Engineer: The target is the 10 kDa chaperonin from a marine sediment metagenome.

Target sequence: MIEPLKDNVIIEPIKESGKTPGGIILPERSRDAARFGTVRFVGPDVKALKPGDTVILPTWNDDELEVDGKKYIVLAEKTISVRISE

Starting minibinder: SLSRRDAITLVAVGAQLYLEGQRNKASKKEYREILEDLEEFQRMFKENGVEKKLSDELQSLIDATKAQ

All structures and binding outcomes here are computed rather than measured. What does the first round, L17F, do?

Analyst: It is predicted to be strongly deleterious. Leu17, on the binder's first helix, rests against target Ser30 and Ala33. A phenyl ring may be too bulky there, but the variant has no reliable pose to inspect. The starting design remains the reference.

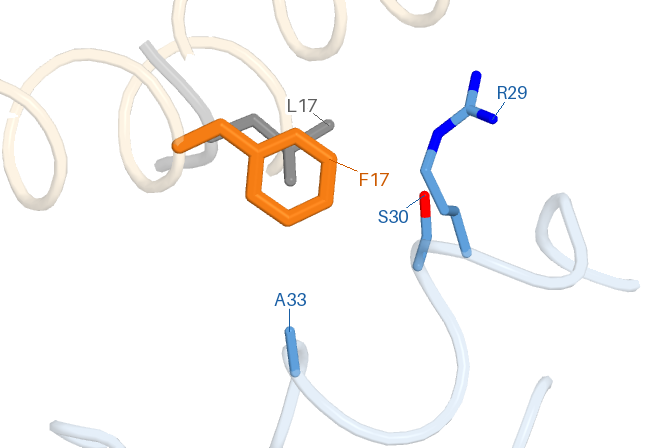
L17F beside target Arg29, Ser30 and Ala33, with the old side chain gray, the new one orange and target residues blue. Here and below, any dashes link polar atoms that lie close in one sampled model; the text follows the consensus of the predictions, so the two can differ.

Engineer: What about E20L, further along that helix?

Analyst: It is predicted to be neutral and is not kept. Glu20 only grazes target Thr59, whereas leucine lies against target Asp32 and Ala33. The added contact brings no evident benefit.

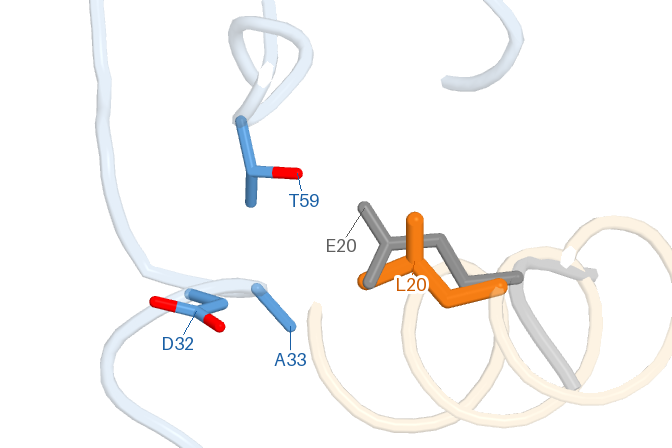
E20L with target Asp32, Ala33 and Thr59.

Engineer: And R23N together with E40Y?

Analyst: The pair scores about level with the reference, which stays. On the first helix, Asn23 gives up arginine's faint contacts with target Trp60, Thr79 and Ser81. On the second, Tyr40 settles against target Pro27, which glutamate only brushes.

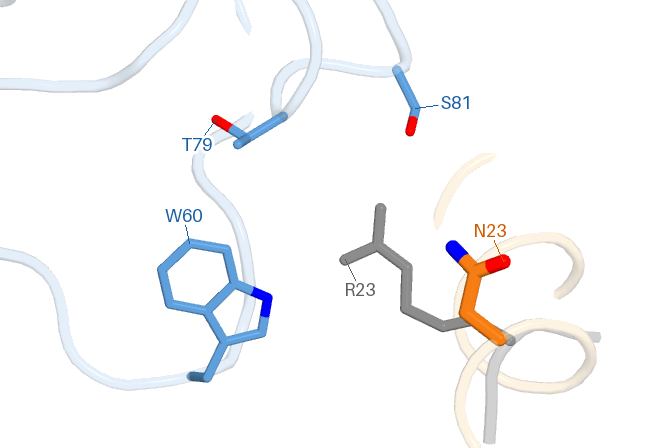
R23N with target Trp60, Thr79 and Ser81.

Engineer: How do Q16H and E33M fare?

Analyst: Predicted affinity is about the same, so neither is kept. Gln16, on the first helix, meets target Ala33, Ile56 and Val82, while histidine retains only Ile56. On the second helix, Met33 lies against target Arg29 as glutamate does. Elsewhere, binder Glu20 gains a hydrogen bond to target Thr59, and binder Val13 loses target Ala34, so gains and losses may cancel.

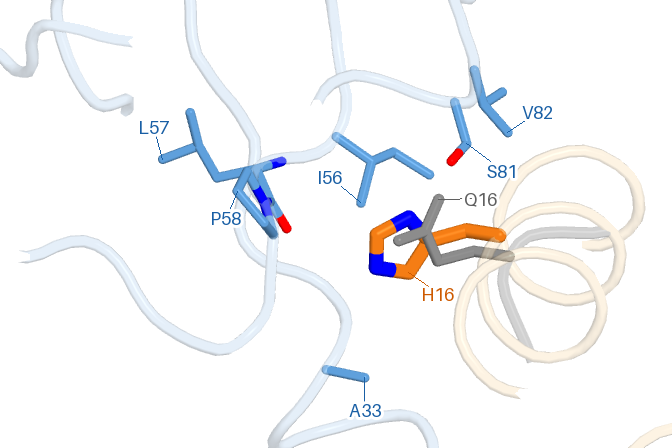
Q16H with target Ala33, Ile56 and Val82.

Engineer: What does R23Q do alone?

Analyst: It is predicted to be neutral and is dropped. Glutamine retains only a glancing contact with target Ser81, suggesting that arginine's light contacts contribute little.

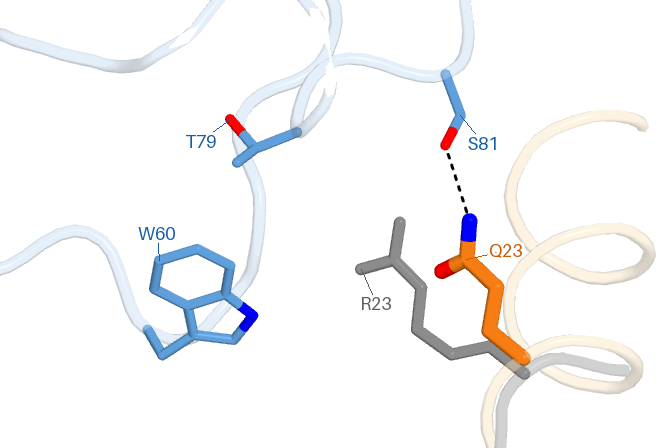
R23Q with target Trp60, Thr79 and Ser81.

Engineer: And D37V, on the second helix?

Analyst: It is predicted to bind better and becomes the reference. Asp37 touches target Pro27 and hydrogen-bonds to target Ser30. Valine loses that bond but lies against both Pro27 and Arg29 of the target, while binder Val13 loses target Ala34. A nonpolar group probably suits the proline ring better than a carboxylate, which is costly to remove from water.

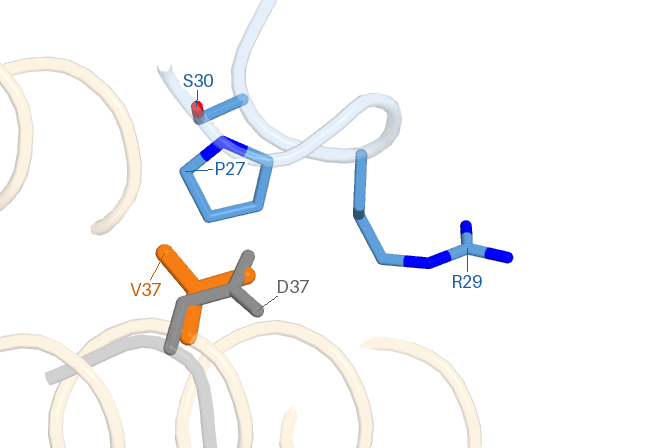
D37V with target Pro27, Arg29 and Ser30.

Engineer: What comes of L2T with R5K?

Analyst: They score about the same as the reference and are not kept. In the binder's opening loop, Thr2 trades leucine's contact with target Ile24 for a faint one with target Gly22. On the first helix, Lys5 preserves arginine's contacts with target Pro21 and Glu86, including the Glu86 salt bridge. Binder Arg23 loses a hydrogen bond to target Ser81.

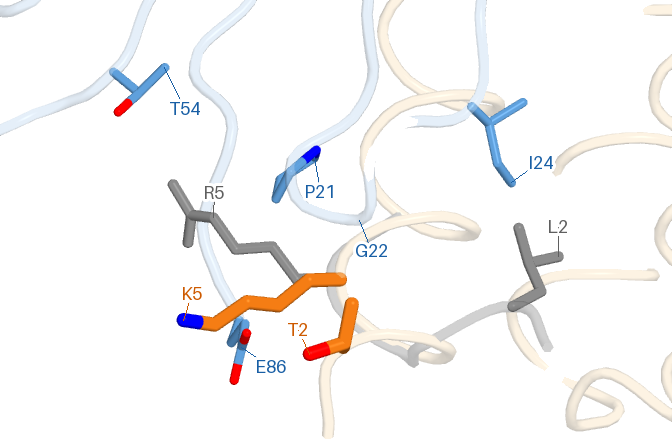
R5K and L2T with target Pro21, Gly22, Ile24 and Glu86.

Engineer: How about T9I and Q16F, both on the first helix?

Analyst: That design is a much poorer predicted binder and is discarded. Ile9 keeps threonine's contacts with target Thr20, Pro21 and Phe36 and adds Ile84. Phe16 holds target Ile56 but loses Ala33 and Val82. Binder Val13 regains target Ala34, but binder Arg5 and Leu10 lose their packing against the target. The added bulk may shift the helix, though neither mutation can be blamed alone.

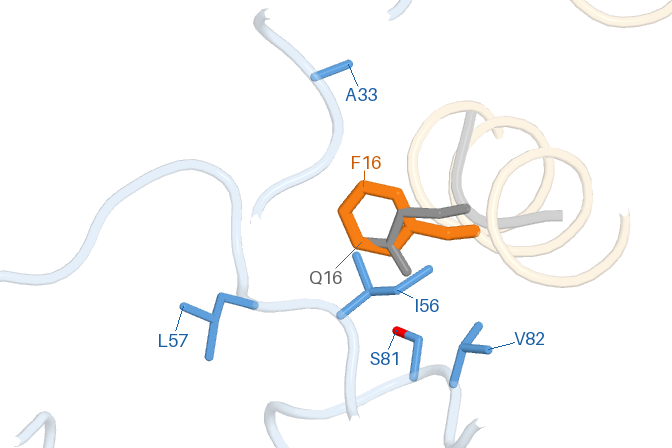
Q16F with target Ala33, Ile56 and Val82.

Engineer: What does R23Q do now that the binder has Val37?

Analyst: Again it is predicted to be neutral, and the reference stands. Arg23's hydrogen bond to target Ser81 disappears, and binder Val13 regains target Ala34. That bond appears dispensable.

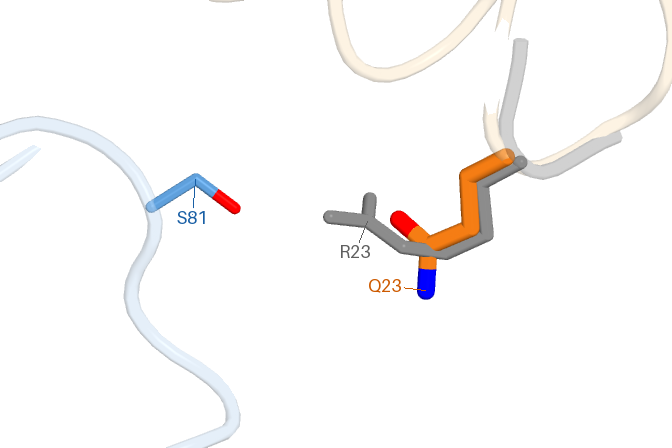
R23Q with target Ser81.

Engineer: And R5L?

Analyst: Predicted affinity is higher, so it joins D37V in the reference. Leucine keeps the contacts with target Pro21 and Glu86 without the salt bridge. Nonpolar packing beside the proline seems to matter more than the charge pair that arginine or lysine supplies.

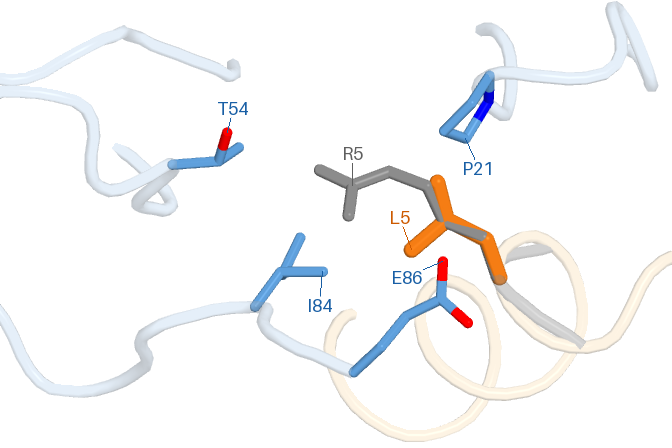
R5L with target Pro21 and Glu86.

Engineer: What happens with D6E and E36F?

Analyst: They score far below the reference and are dropped. On the first helix, Glu6 keeps aspartate's hydrogen bonds to target Thr20 and the Gly22 backbone, but its packing shifts from Thr20 to Gly22. Binder Leu5 and Thr9 lose target Pro21, and binder Leu10 loses target Thr20. On the second helix, Phe36 forfeits a salt bridge to target Arg29 and finds no lasting partner. Either mutation could be responsible.

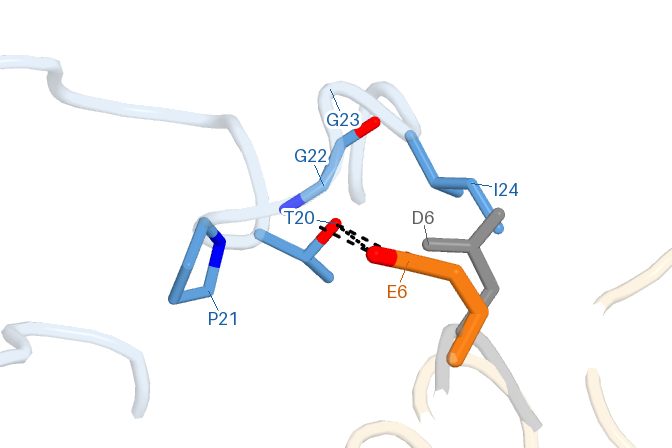
D6E with the target loop from Thr20 to Ile24.

Engineer: And A12V with E20F?

Analyst: The pair is predicted to be strongly deleterious and is not kept. In the reference's first helix, Ala12 sits against target Ile84, and Glu20 skims target Pro58 and Thr59. The variant cannot be placed with confidence. Crowding at position 12 is plausible, since position 20 tolerates leucine, but phenylalanine there may also contribute.

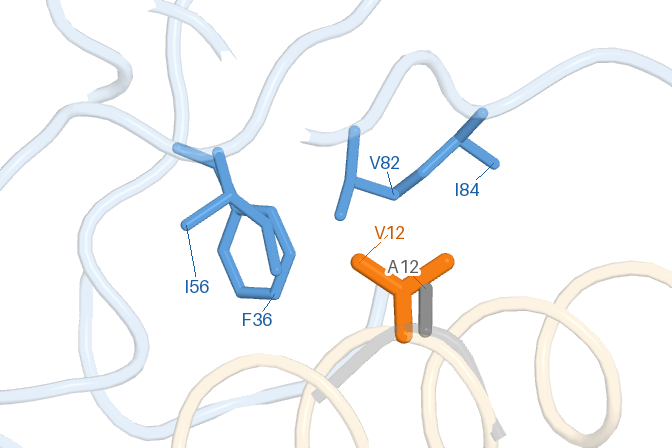
A12V with target Phe36, Ile56, Val82 and Ile84.

Engineer: What about A15L with R23K?

Analyst: This is a better predicted binder, and both mutations enter the reference. On the first helix, Ala15 hardly reaches target Val82, whereas leucine rests against it. Lys23 has no lasting contact, where arginine grazes target Ser81. Better hydrophobic cover of the Val82 strand is a likely reason, but this round does not separate the two mutations.

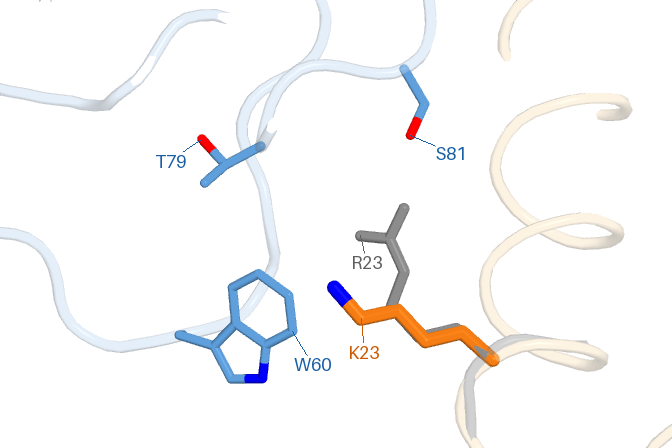
R23K with target Trp60, Thr79 and Ser81.

Engineer: How does L2G compare?

Analyst: Predicted affinity is essentially unchanged, and Leu2 stays. Glycine loses the contact with target Ile24, as threonine does, so that contact seems to count for little.

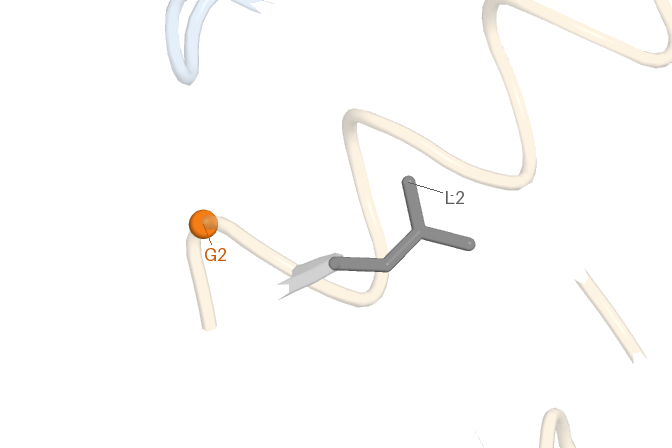
L2G, with the old binder laid onto the new pose and no target residue close enough to draw.

Engineer: What do V13Q and F41D do together?

Analyst: The design is predicted to bind far worse and is set aside. Val13, on the first helix, meets target Ala33 and Phe36, while Phe41, on the second, covers target Leu26 and Pro27. Polar replacements probably suit these hydrophobic surfaces poorly, though no dependable pose emerges to show it.

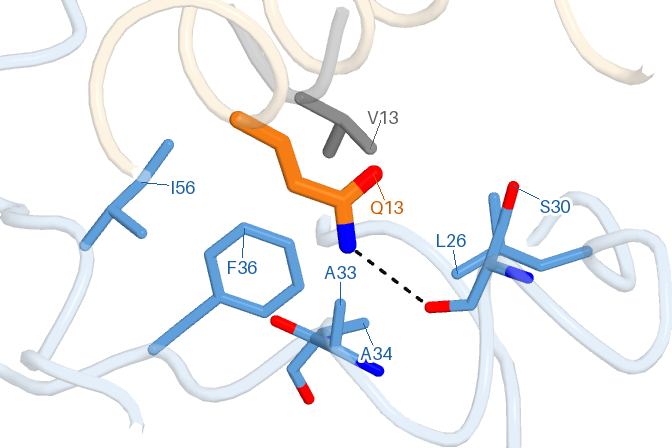
V13Q with target Leu26, Ala33 and Phe36.

Engineer: And V13Q paired with D6Y?

Analyst: It scores far below the reference, which stays. Again the pose is uncertain. Tyrosine may not fit where Asp6 hydrogen-bonds to target Thr20 and Gly22. V13Q is common to both rounds but never appears alone, so its share is unknown.

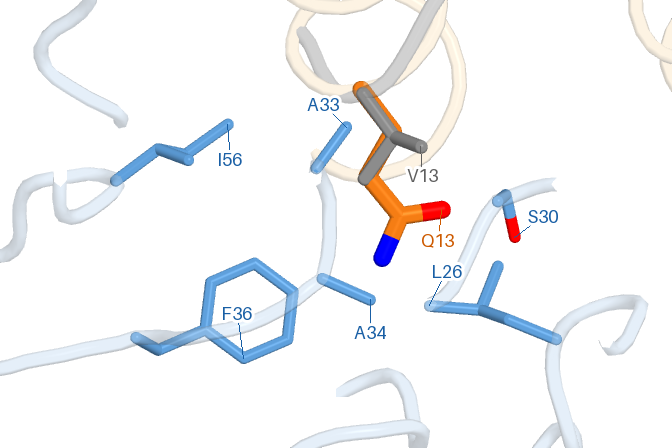
V13Q, with the variant laid onto the earlier design's pose, beside target Leu26, Ala33 and Phe36.

Engineer: What does D6E do by itself?

Analyst: Predicted affinity is lower, so Asp6 stays. Glutamate touches target Gly22 and Ile24, but here loses the hydrogen bonds to target Thr20 and Gly22. Binder Val37 regains contact with target Pro27, yet binder Leu5, Thr9 and Leu10 suffer the same losses as with D6E and E36F together. One extra methylene apparently disturbs how this target loop meets the helix.

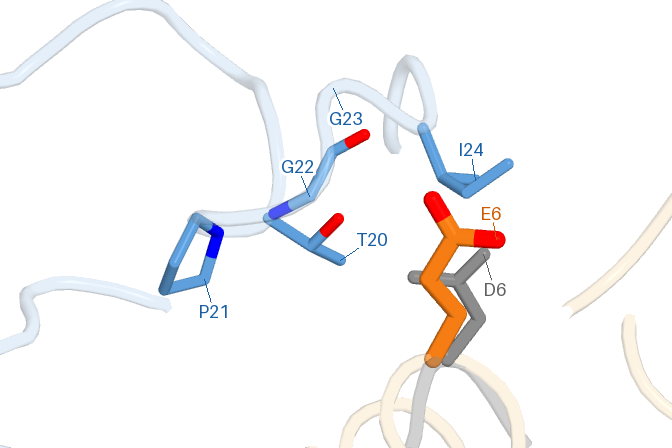
D6E with target Thr20, Pro21, Gly22 and Ile24.

Engineer: Which design comes out best overall?

Analyst: The one carrying R5L, A15L, R23K and D37V. It is predicted to bind far better than the start, with a confidently modelled interface.

Final sequence: SLSRLDAITLVAVGLQLYLEGQKNKASKKEYREILEVLEEFQRMFKENGVEKKLSDELQSLIDATKAQ

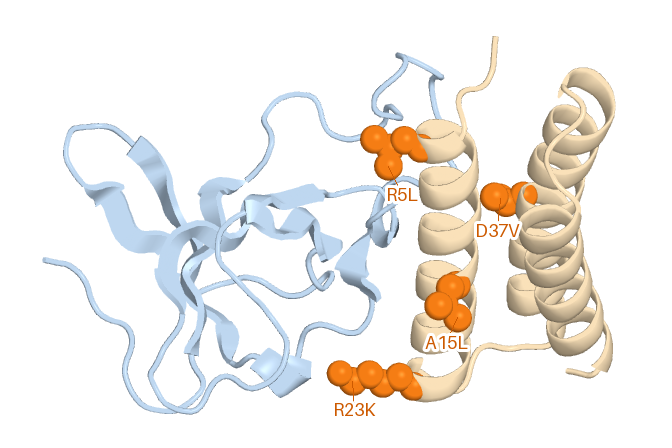
The final complex, with the target pale blue, the binder pale orange and side chains that differ from the start as orange spheres.

Engineer: So what does this target want from a binder?

Analyst: The predictions favor a closely fitting, largely nonpolar first helix. Binder Asp6 hydrogen-bonds to the target loop around Thr20, with Leu5, Thr9 and Leu10 packed alongside. Binder Ala12, Val13, Leu15, Gln16 and Leu17 cover the patch formed by target Ala33, Phe36, Ile56, Val82 and Ile84. From the second helix, Phe41 covers target Leu26 and Pro27, and Glu36 pairs with target Arg29.

They also favor leucine at binder position 5, probably leucine at 15, and valine over aspartate at 37, although Val37 has no steady contact in the final model. Binder positions 2 and 23 look tolerant. The clearest things to avoid are phenylalanine at 17 and glutamate at 6. On the weaker evidence of paired mutations, the predictions also disfavor extra bulk at 9 and 12, phenylalanine at 16, 20 or 36, and polar side chains at 13 and 41.